Target, the GmrSD restriction endonucleases C-terminal domain-containing protein of Helicobacter pylori: MDKNDEQQALKFVRNAQITSYFTPSTDTKLNNIANSMKDVQTFESFNHNLAKHQTCPLKITNDAIEEMMCSSIHARVFPILQILYPNLNYKTTTFHIDHIYPKSKFNKKNKKLNQDFYGWKDHLYNLQLLEGAENIAKKDKDPEVWLKEEYKDNQQAIEEYKKRNYIDPTLKLEWENIKEFRETREKAIIEKLKEVLLPKS

Starting design, an 85-residue minibinder: DDDDDDDDDDRRDRRRAQRQRKAFIAVQKLRDNSDLDPRTRIALVLMAAFGPPKSGADRLIKFLERNGFGIDAEEVLDRFHALLN

Predicted structure:
């Protein structure tokens, strides 16, 4: 398997996971797979053959992307986050799913947070990937406290963090701003997911 | 105390993330296995795409074996487990 064929295979694995393509694995789907394997030498050729079958397409829609933002489908979070962070080295480093606004503070003890927003804690727009050392150091710190400590109050570094994490670089991540954080980050994430996952036309 | 349910969700998400990461690594290891028959290699990619409902992935590979595509189901399952380690 050469590098191009490996990339085709990794893309298929990603897309199958984020769509739950094999749940269920119907007889029609299995027959399409079996027929697509005839006389193939590469995954790319198999994938080309499989795409011809219209009855069980691997298809990602605009509506599916928007649903990911408020989905209770936890099994799909990690492969979606990999799309948002394509330059991380997943082969050599273990990344942890981290809550930007800490999960432990989405409750009545946090007087700065409207109870209507408690359901936002595990939504995709509140999630990022951190290495183990970063995750341990962050714990349940408020995001502005963590950013100040992590980047030693270097405002350029904090702005670069926000940019690479789909966060408005001018936005202070105070609890009072969580609604604007959601709205702006959600929009940026949806734009990126559509760019990667939808066909160009 | 109420945080205990939240901690269980986090552990479940970490286990899912680790399984998905291992699946991607398994696919990347196929470059080092250039002696594999192409159909066996494709079957291993399909196993990685399933993730871990063991019975569903077994059903696919056994279906391919029964339909005469040169797939040895036992070999595919053994090789997949080896790639995950």
């Amino acid at each position: 398997m050469d590098k191009n064929d490996e990339q085709q295979a990794l893309k298929f694995v990603r897309n199958a996971q984020i769509t739950s393509y094999f749940t269920p694995s119907t007889d029609t789907k299995l027959n399409n797979i079996a027929n697509s394997m005839k006389d193939v030498q590469t995954f790319e050729s198999f994938n080309h053959n499989l795409a011809k079958h219209q009855t069980c397409p691997l298809k990602i829609t605009n509506d599916a992307i928007e649903e990911m933002m408020c989905s209770s489908i936890h099994a799909r979070v990690f492969p979606i986050l990999q799309i948002l962070y394509p330059n991380l080295n997943y082969k050599t480093t273990t990344f942890h799913i981290d809550h930007i606004y800490p999960k432990s503070k989405f409750n009545k003890k946090n007087k700065k947070l409207n109870q209507d927003f408690y359901g936002w804690k595990d939504h995709l727009y509140n999630l990022q990937l951190l290495e183990g050392a970063e995750n341990i150091a962050k714990k349940d710190k408020d995001p502005e406290v963590w950013l100040k400590e992590e980047y030693k109050d270097n405002q350029q570094a904090i702005e670069e963090y926000k940019k690479r994490n789909y966060i408005d670089p001018t936005l202070k991540l105070e609890w009072e701003n969580i609604k604007e954080f959601r709205e702006t980050r959600e929009k940026a994430i949806i734009e990126k997911l559509k760019e990667v996952l939808l066909p160009k036309s | 105390d109420d945080d205990d349910d939240d901690d269980d969700d986090d552990r479940r998400d970490r286990r899912r993330a680790q399984r998905q990461r291992k699946a991607f690594i398994a696919v990347q290891k196929l470059r080092d296995n250039s002696d594999l028959d192409p159909r066996t290699r494709i079957a291993l990619v399909l196993m990685a795409a399933f993730g871990p409902p063991k019975s569903g992935a077994d059903r696919l590979i056994k279906f391919l074996e029964r339909n005469g595509f040169g797939i040895d189901a036992e070999e595919v399952l053994d090789r997949f487990h080896a790639l995950l380690n």

The site was largely helical. Binder helix 1 ran past target L10, V13, Q17 and F78, helix 2 covered a hydrophobic patch around target F12, F43 and F46, and helix 3 lay along target D27 to M37. All structures and binding effects here were predicted, not measured, and could be wrong. Residues belong to the binder unless assigned to the target.

## Round 1: positions 60 and 64

L60→I/L64→K replaced leucines that rested on target L30 and I33, and target A34 and M37, respectively. With these mutations, the complex was predicted to be far less stable. No reliable pose emerged, perhaps because lysine brought charge onto a nonpolar surface.

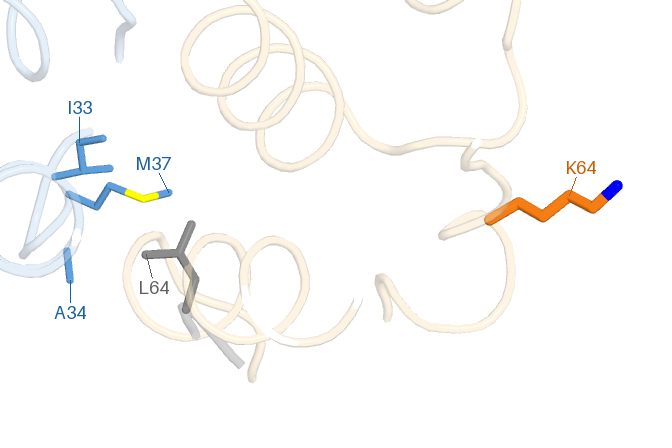
L64→K overlaid on the starting pose near target I33, A34 and M37, with the old side chain gray, the new one orange and target residues blue. Here and below, any dashes link polar atoms that lie close in one sampled model; the text counts only contacts that most of the models share.

## Round 2: positions 43 and 45

In A43→G/V45→L, the alanine had grazed target M37 and the valine had sat against target A9 and F43. The modelled complex was likely much looser than with the current lead, and its pose was uncertain. Leucine may have crowded the site, or glycine weakened helix 2.

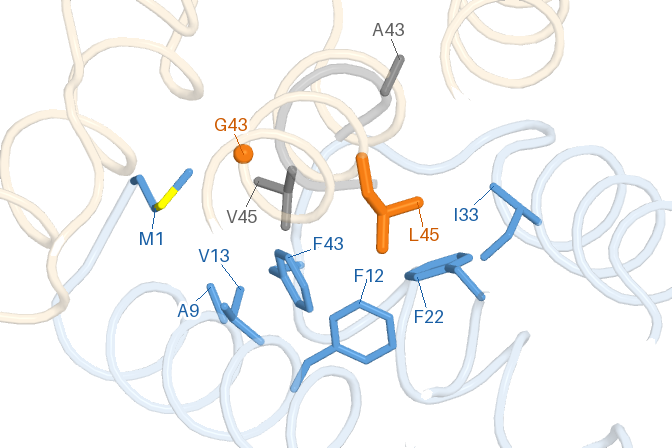
V45→L and A43→G near target A9, F12 and F43.

## Round 3: positions 16, 41 and 45

R16→H/R41→F/V45→S changed arginines touching target A75 and M1, respectively, and the same valine. The mutations severely compromised predicted affinity, leaving no dependable pose. Together with round 2, this suggested that position 45 suited a small hydrophobic residue, though neither substitution was tested alone.

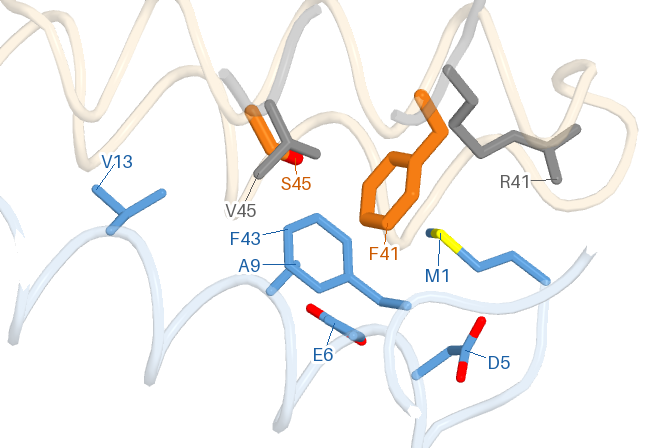
V45→S and R41→F near target M1, A9 and F43.

## Round 4: positions 28, 48 and 63

Before Q28→M/A48→L/F63→I, Q28 met target L10 and K91, A48 brushed target V13 and Q17, and F63 covered target L30 and N31. This form was predicted to perform on a par with the current lead and was not kept. M28 and I63 retained their predecessors' partners, while L48 made no lasting contact. The ring at 63 appeared dispensable.

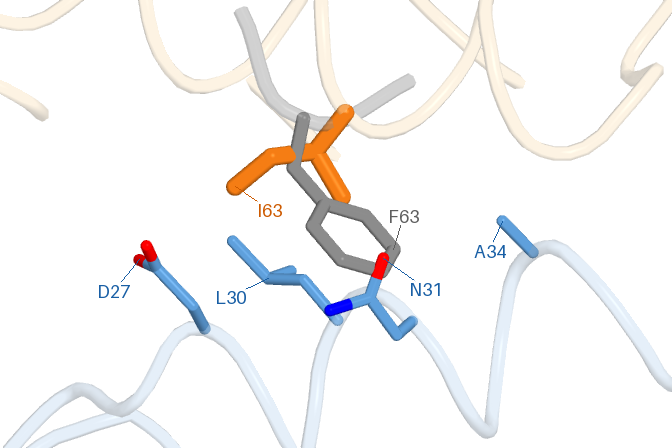
F63→I beside target D27, L30, N31 and A34.

## Round 5: positions 14, 20 and 42

R14→T/Q20→L/I42→P altered R14, which skimmed target N135; Q20, which touched target Q17, F78 and P79 and hydrogen-bonded to the target A75 backbone; and I42, nestled among target M37, V40, F43 and F46. The computed complex was much less stable, with no trustworthy pose. Proline probably distorted helix 2, and leucine's side chain could not hydrogen-bond.

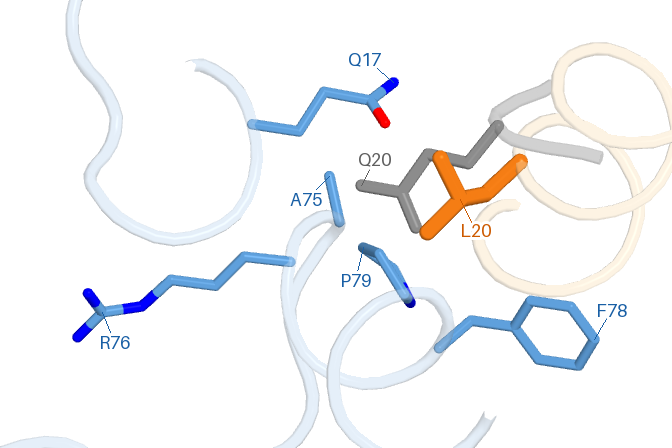
Q20→L among target Q17, A75, F78 and P79.

## Round 6: positions 14 and 67

R14→A/N67→K replaced the arginine near target N135 and an asparagine without a steady target partner. The predicted complex was likely tighter, and this variant became the current lead. A14 made no persistent contact, K67 only grazed target N31 and A34, and I25 now met target K91. These modest changes did not clearly explain the gain.

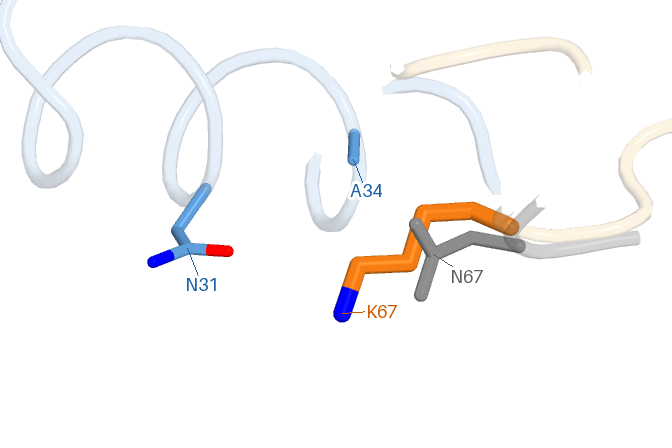
N67→K beside target N31 and A34.

## Round 7: positions 24 and 50

F24→L/F50→I removed rings lying against target V13, R14, Q17 and Q82, and target F22, respectively. The mutations spared predicted affinity but were not carried forward. L24 touched target L10, V13 and R14, and I50 stayed on target F22, so sizeable aliphatic side chains apparently sufficed.

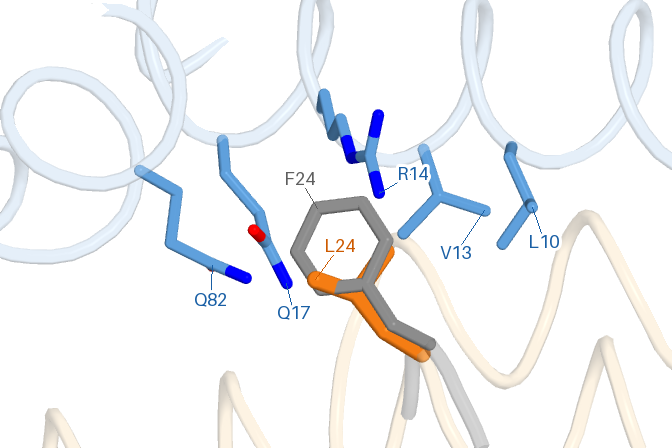
F24→L among target L10, V13, R14, Q17 and Q82.

## Round 8: positions 16, 46 and 69

Before R16→K/L46→Y/F69→Q, R16 touched target A75, L46 target F12 and F46, and F69 target A34 and K38. This form performed far worse than the current lead in the prediction. K16 kept its partner, Q69 lost its contacts, and Y46 reached target F22, L30 and I33 and hydrogen-bonded to target S25. Tyrosine may have been too bulky, or the hydrophobic contact at 69 was missed.

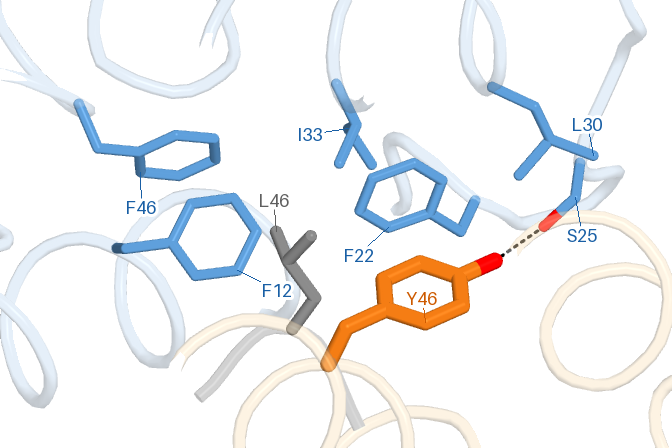
L46→Y among target F12, F22, S25, L30, I33 and F46.

## Round 9: positions 21, 31 and 59

R21→K/R31→Q/R59→G exchanged three arginines. R21 lay on target F78 and hydrogen-bonded to the backbone of target Y90 and K91, R31 formed a salt bridge with target E6, and R59 paired with target D27 and the target S25 backbone. The complex was expected to be far less stable. K21 merely brushed the target loop, Q31 touched target E6 without a charge, and G59 lost contact. The missing hydrogen bonds and salt bridges were the likely cause.

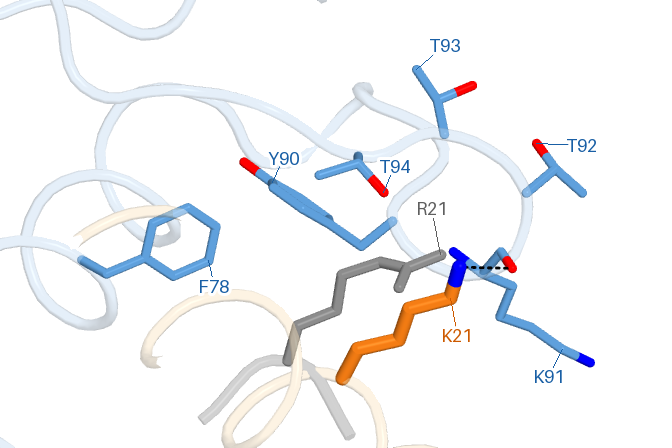
R21→K beside target F78 and the target loop from Y90 to T94.

## Round 10: positions 23, 29 and 63

In A23→Q/K29→R/F63→I, A23 had grazed target Q17, K29 had no regular partner, and F63 had covered target L30, N31 and A34. The modelled complex was likely tighter, making this the current lead. Q23 hydrogen-bonded to target Q17, and K67 to target N35. R29 stayed unengaged and I63 made only light contact. The new hydrogen bonds plausibly helped, although no mutation was isolated.

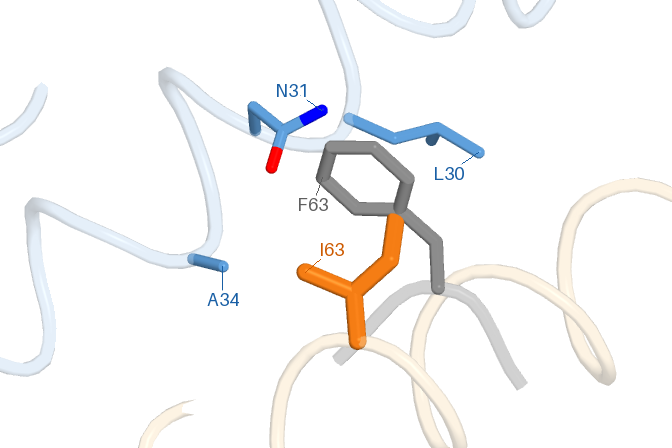
F63→I beside target L30, N31 and A34.

## Round 11: positions 59 and 69

R59→P/F69→L replaced the arginine paired with target D27 and S25, and a ring on target M37 and K38. The mutations compromised predicted affinity. L69 settled on target A34 and M37, but P59 had no stable contact. As in round 9, losing the arginine probably mattered, and proline may also have strained helix 3.

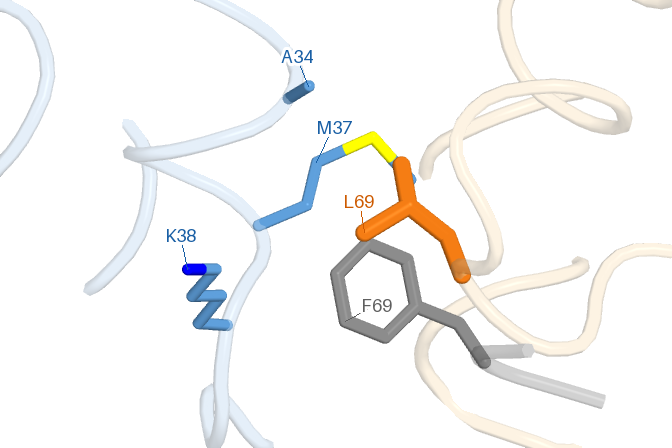
F69→L near target A34, M37 and K38.

## Round 12: positions 6 and 38

Before D6→W/P38→Y, D6 formed a salt bridge with target K121 and a backbone hydrogen bond with target K103, while P38 touched target Q41. This form was computed to perform much worse than the current lead. W6 lost contact, whereas Y38 added hydrogen bonds to the backbone of target T42 and F43. These seemingly could not offset losing an acid beside the target's lysines.

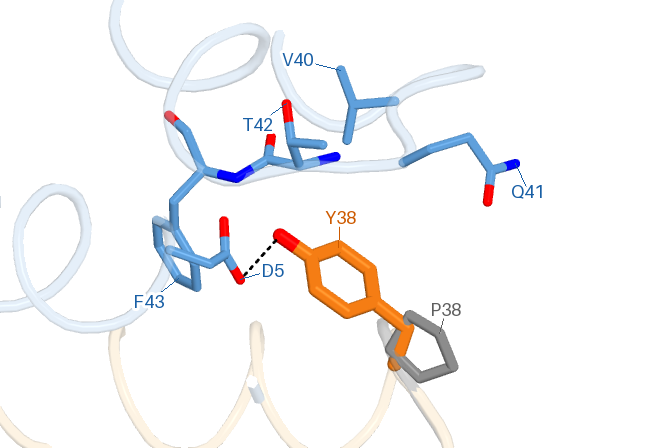
P38→Y near target Q41, T42 and F43.

## Round 13: positions 13 and 46

D13→E/L46→F enlarged an aspartate hydrogen-bonded to target H74 and the leucine against target F12, I33 and F46. The complex was predicted to be far less stable. E13 lost the hydrogen bond, while the new phenylalanine also reached target F22 and M37. Both aromatics tried at 46 touched more of the target in poorer designs, hinting at crowding, though the lost bond could also account for this result.

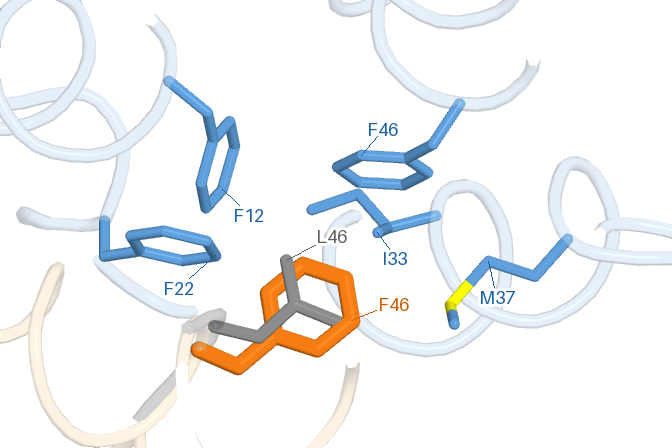
L46→F among target F12, F22, I33, M37 and F46.

## Round 14: positions 24 and 27

In F24→T/V27→I, the phenylalanine had covered target V13, R14 and Q17, and the valine had met target L10. The computed complex was likely much looser than with the current lead. I27 additionally reached target V13, but T24 lost contact, and the salt bridges of D6 and D10 disappeared. Since leucine had been tolerated at 24, threonine was probably too small and polar.

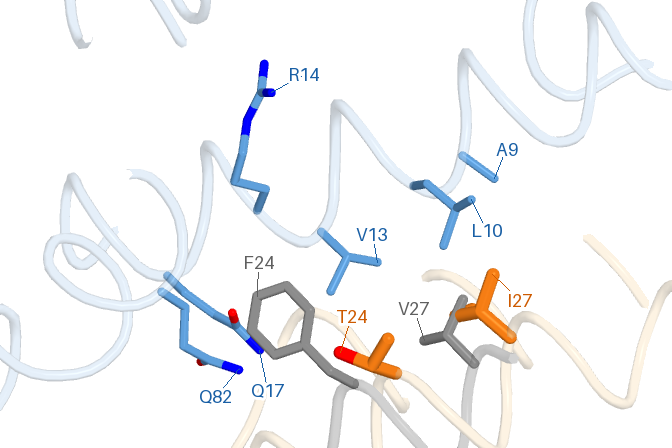
V27→I and F24→T near target L10, V13, R14 and Q17.

## Round 15: positions 21 and 42

R21→M/I42→L changed the arginine bonded to the backbone of target Y90, K91 and T93, and the isoleucine against target M37, T42, F43 and F46. Predicted affinity was badly compromised. M21 touched target F78 and Y90 without hydrogen bonds, and L42 no longer reached target F46. Lysine had also lost those bonds, suggesting that this loop needed arginine's guanidinium group.

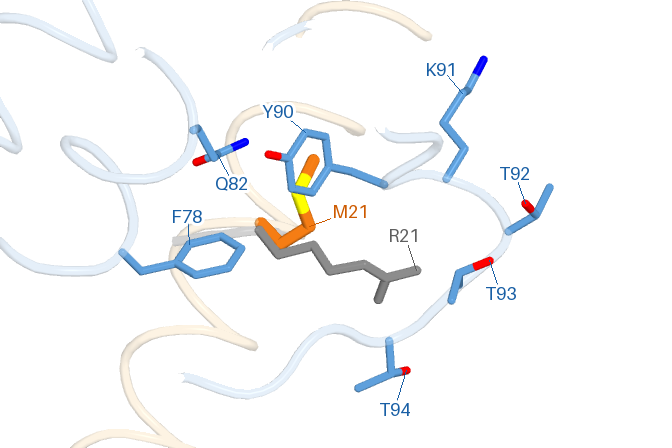
R21→M near target F78, Y90, K91 and T93.

## Round 16: positions 31 and 71

R31→G/I71→V replaced the salt-bridge partner of target E6 and an isoleucine skimming target M37. This form was predicted to perform worse than the current lead. V71 behaved much as before, while G31 only grazed target M1 and E6. The lost charge pair, also missing in round 9, was the likelier cause.

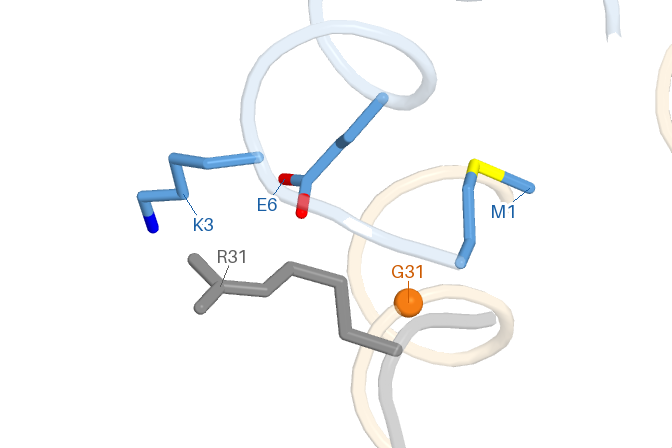
R31→G near target M1, K3 and E6.

## The best design and the target's preferences

The best design by prediction came from round 10 and carried R14→A/A23→Q/K29→R/F63→I/N67→K: DDDDDDDDDDRRDARRAQRQRKQFIAVQRLRDNSDLDPRTRIALVLMAAFGPPKSGADRLIKILERKGFGIDAEEVLDRFHALLN

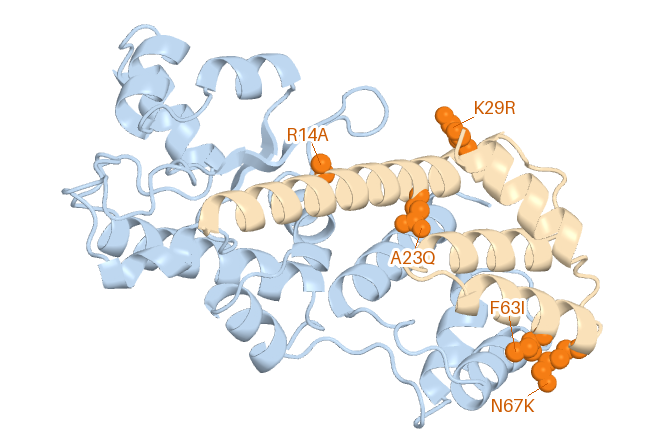
The final complex, with the target pale blue, the binder pale orange and side chains that differ from the start as orange spheres.

Mutations were always combined, so preferences at single positions remained inferences. The predictions favored a closely fitted hydrophobic core: I42, V45 and L46 against the target's aromatic patch, L60 and L64 along target L30 to M37, and phenylalanine or leucine at 24. Isoleucine was tolerated at 50 and 63.

Around that core, they favored arginines at 21, 31 and 59, facing the target's Y90 loop, E6 and D27, respectively, and aspartates at 6 and 13, facing target K121 and H74. Q20, Q23 and K67 supplied further hydrogen bonds. The modelled results argued against aromatics at 46, charged or small polar residues in the core, glycine or proline within helices, and trading salt bridges or hydrogen bonds for extra bulk.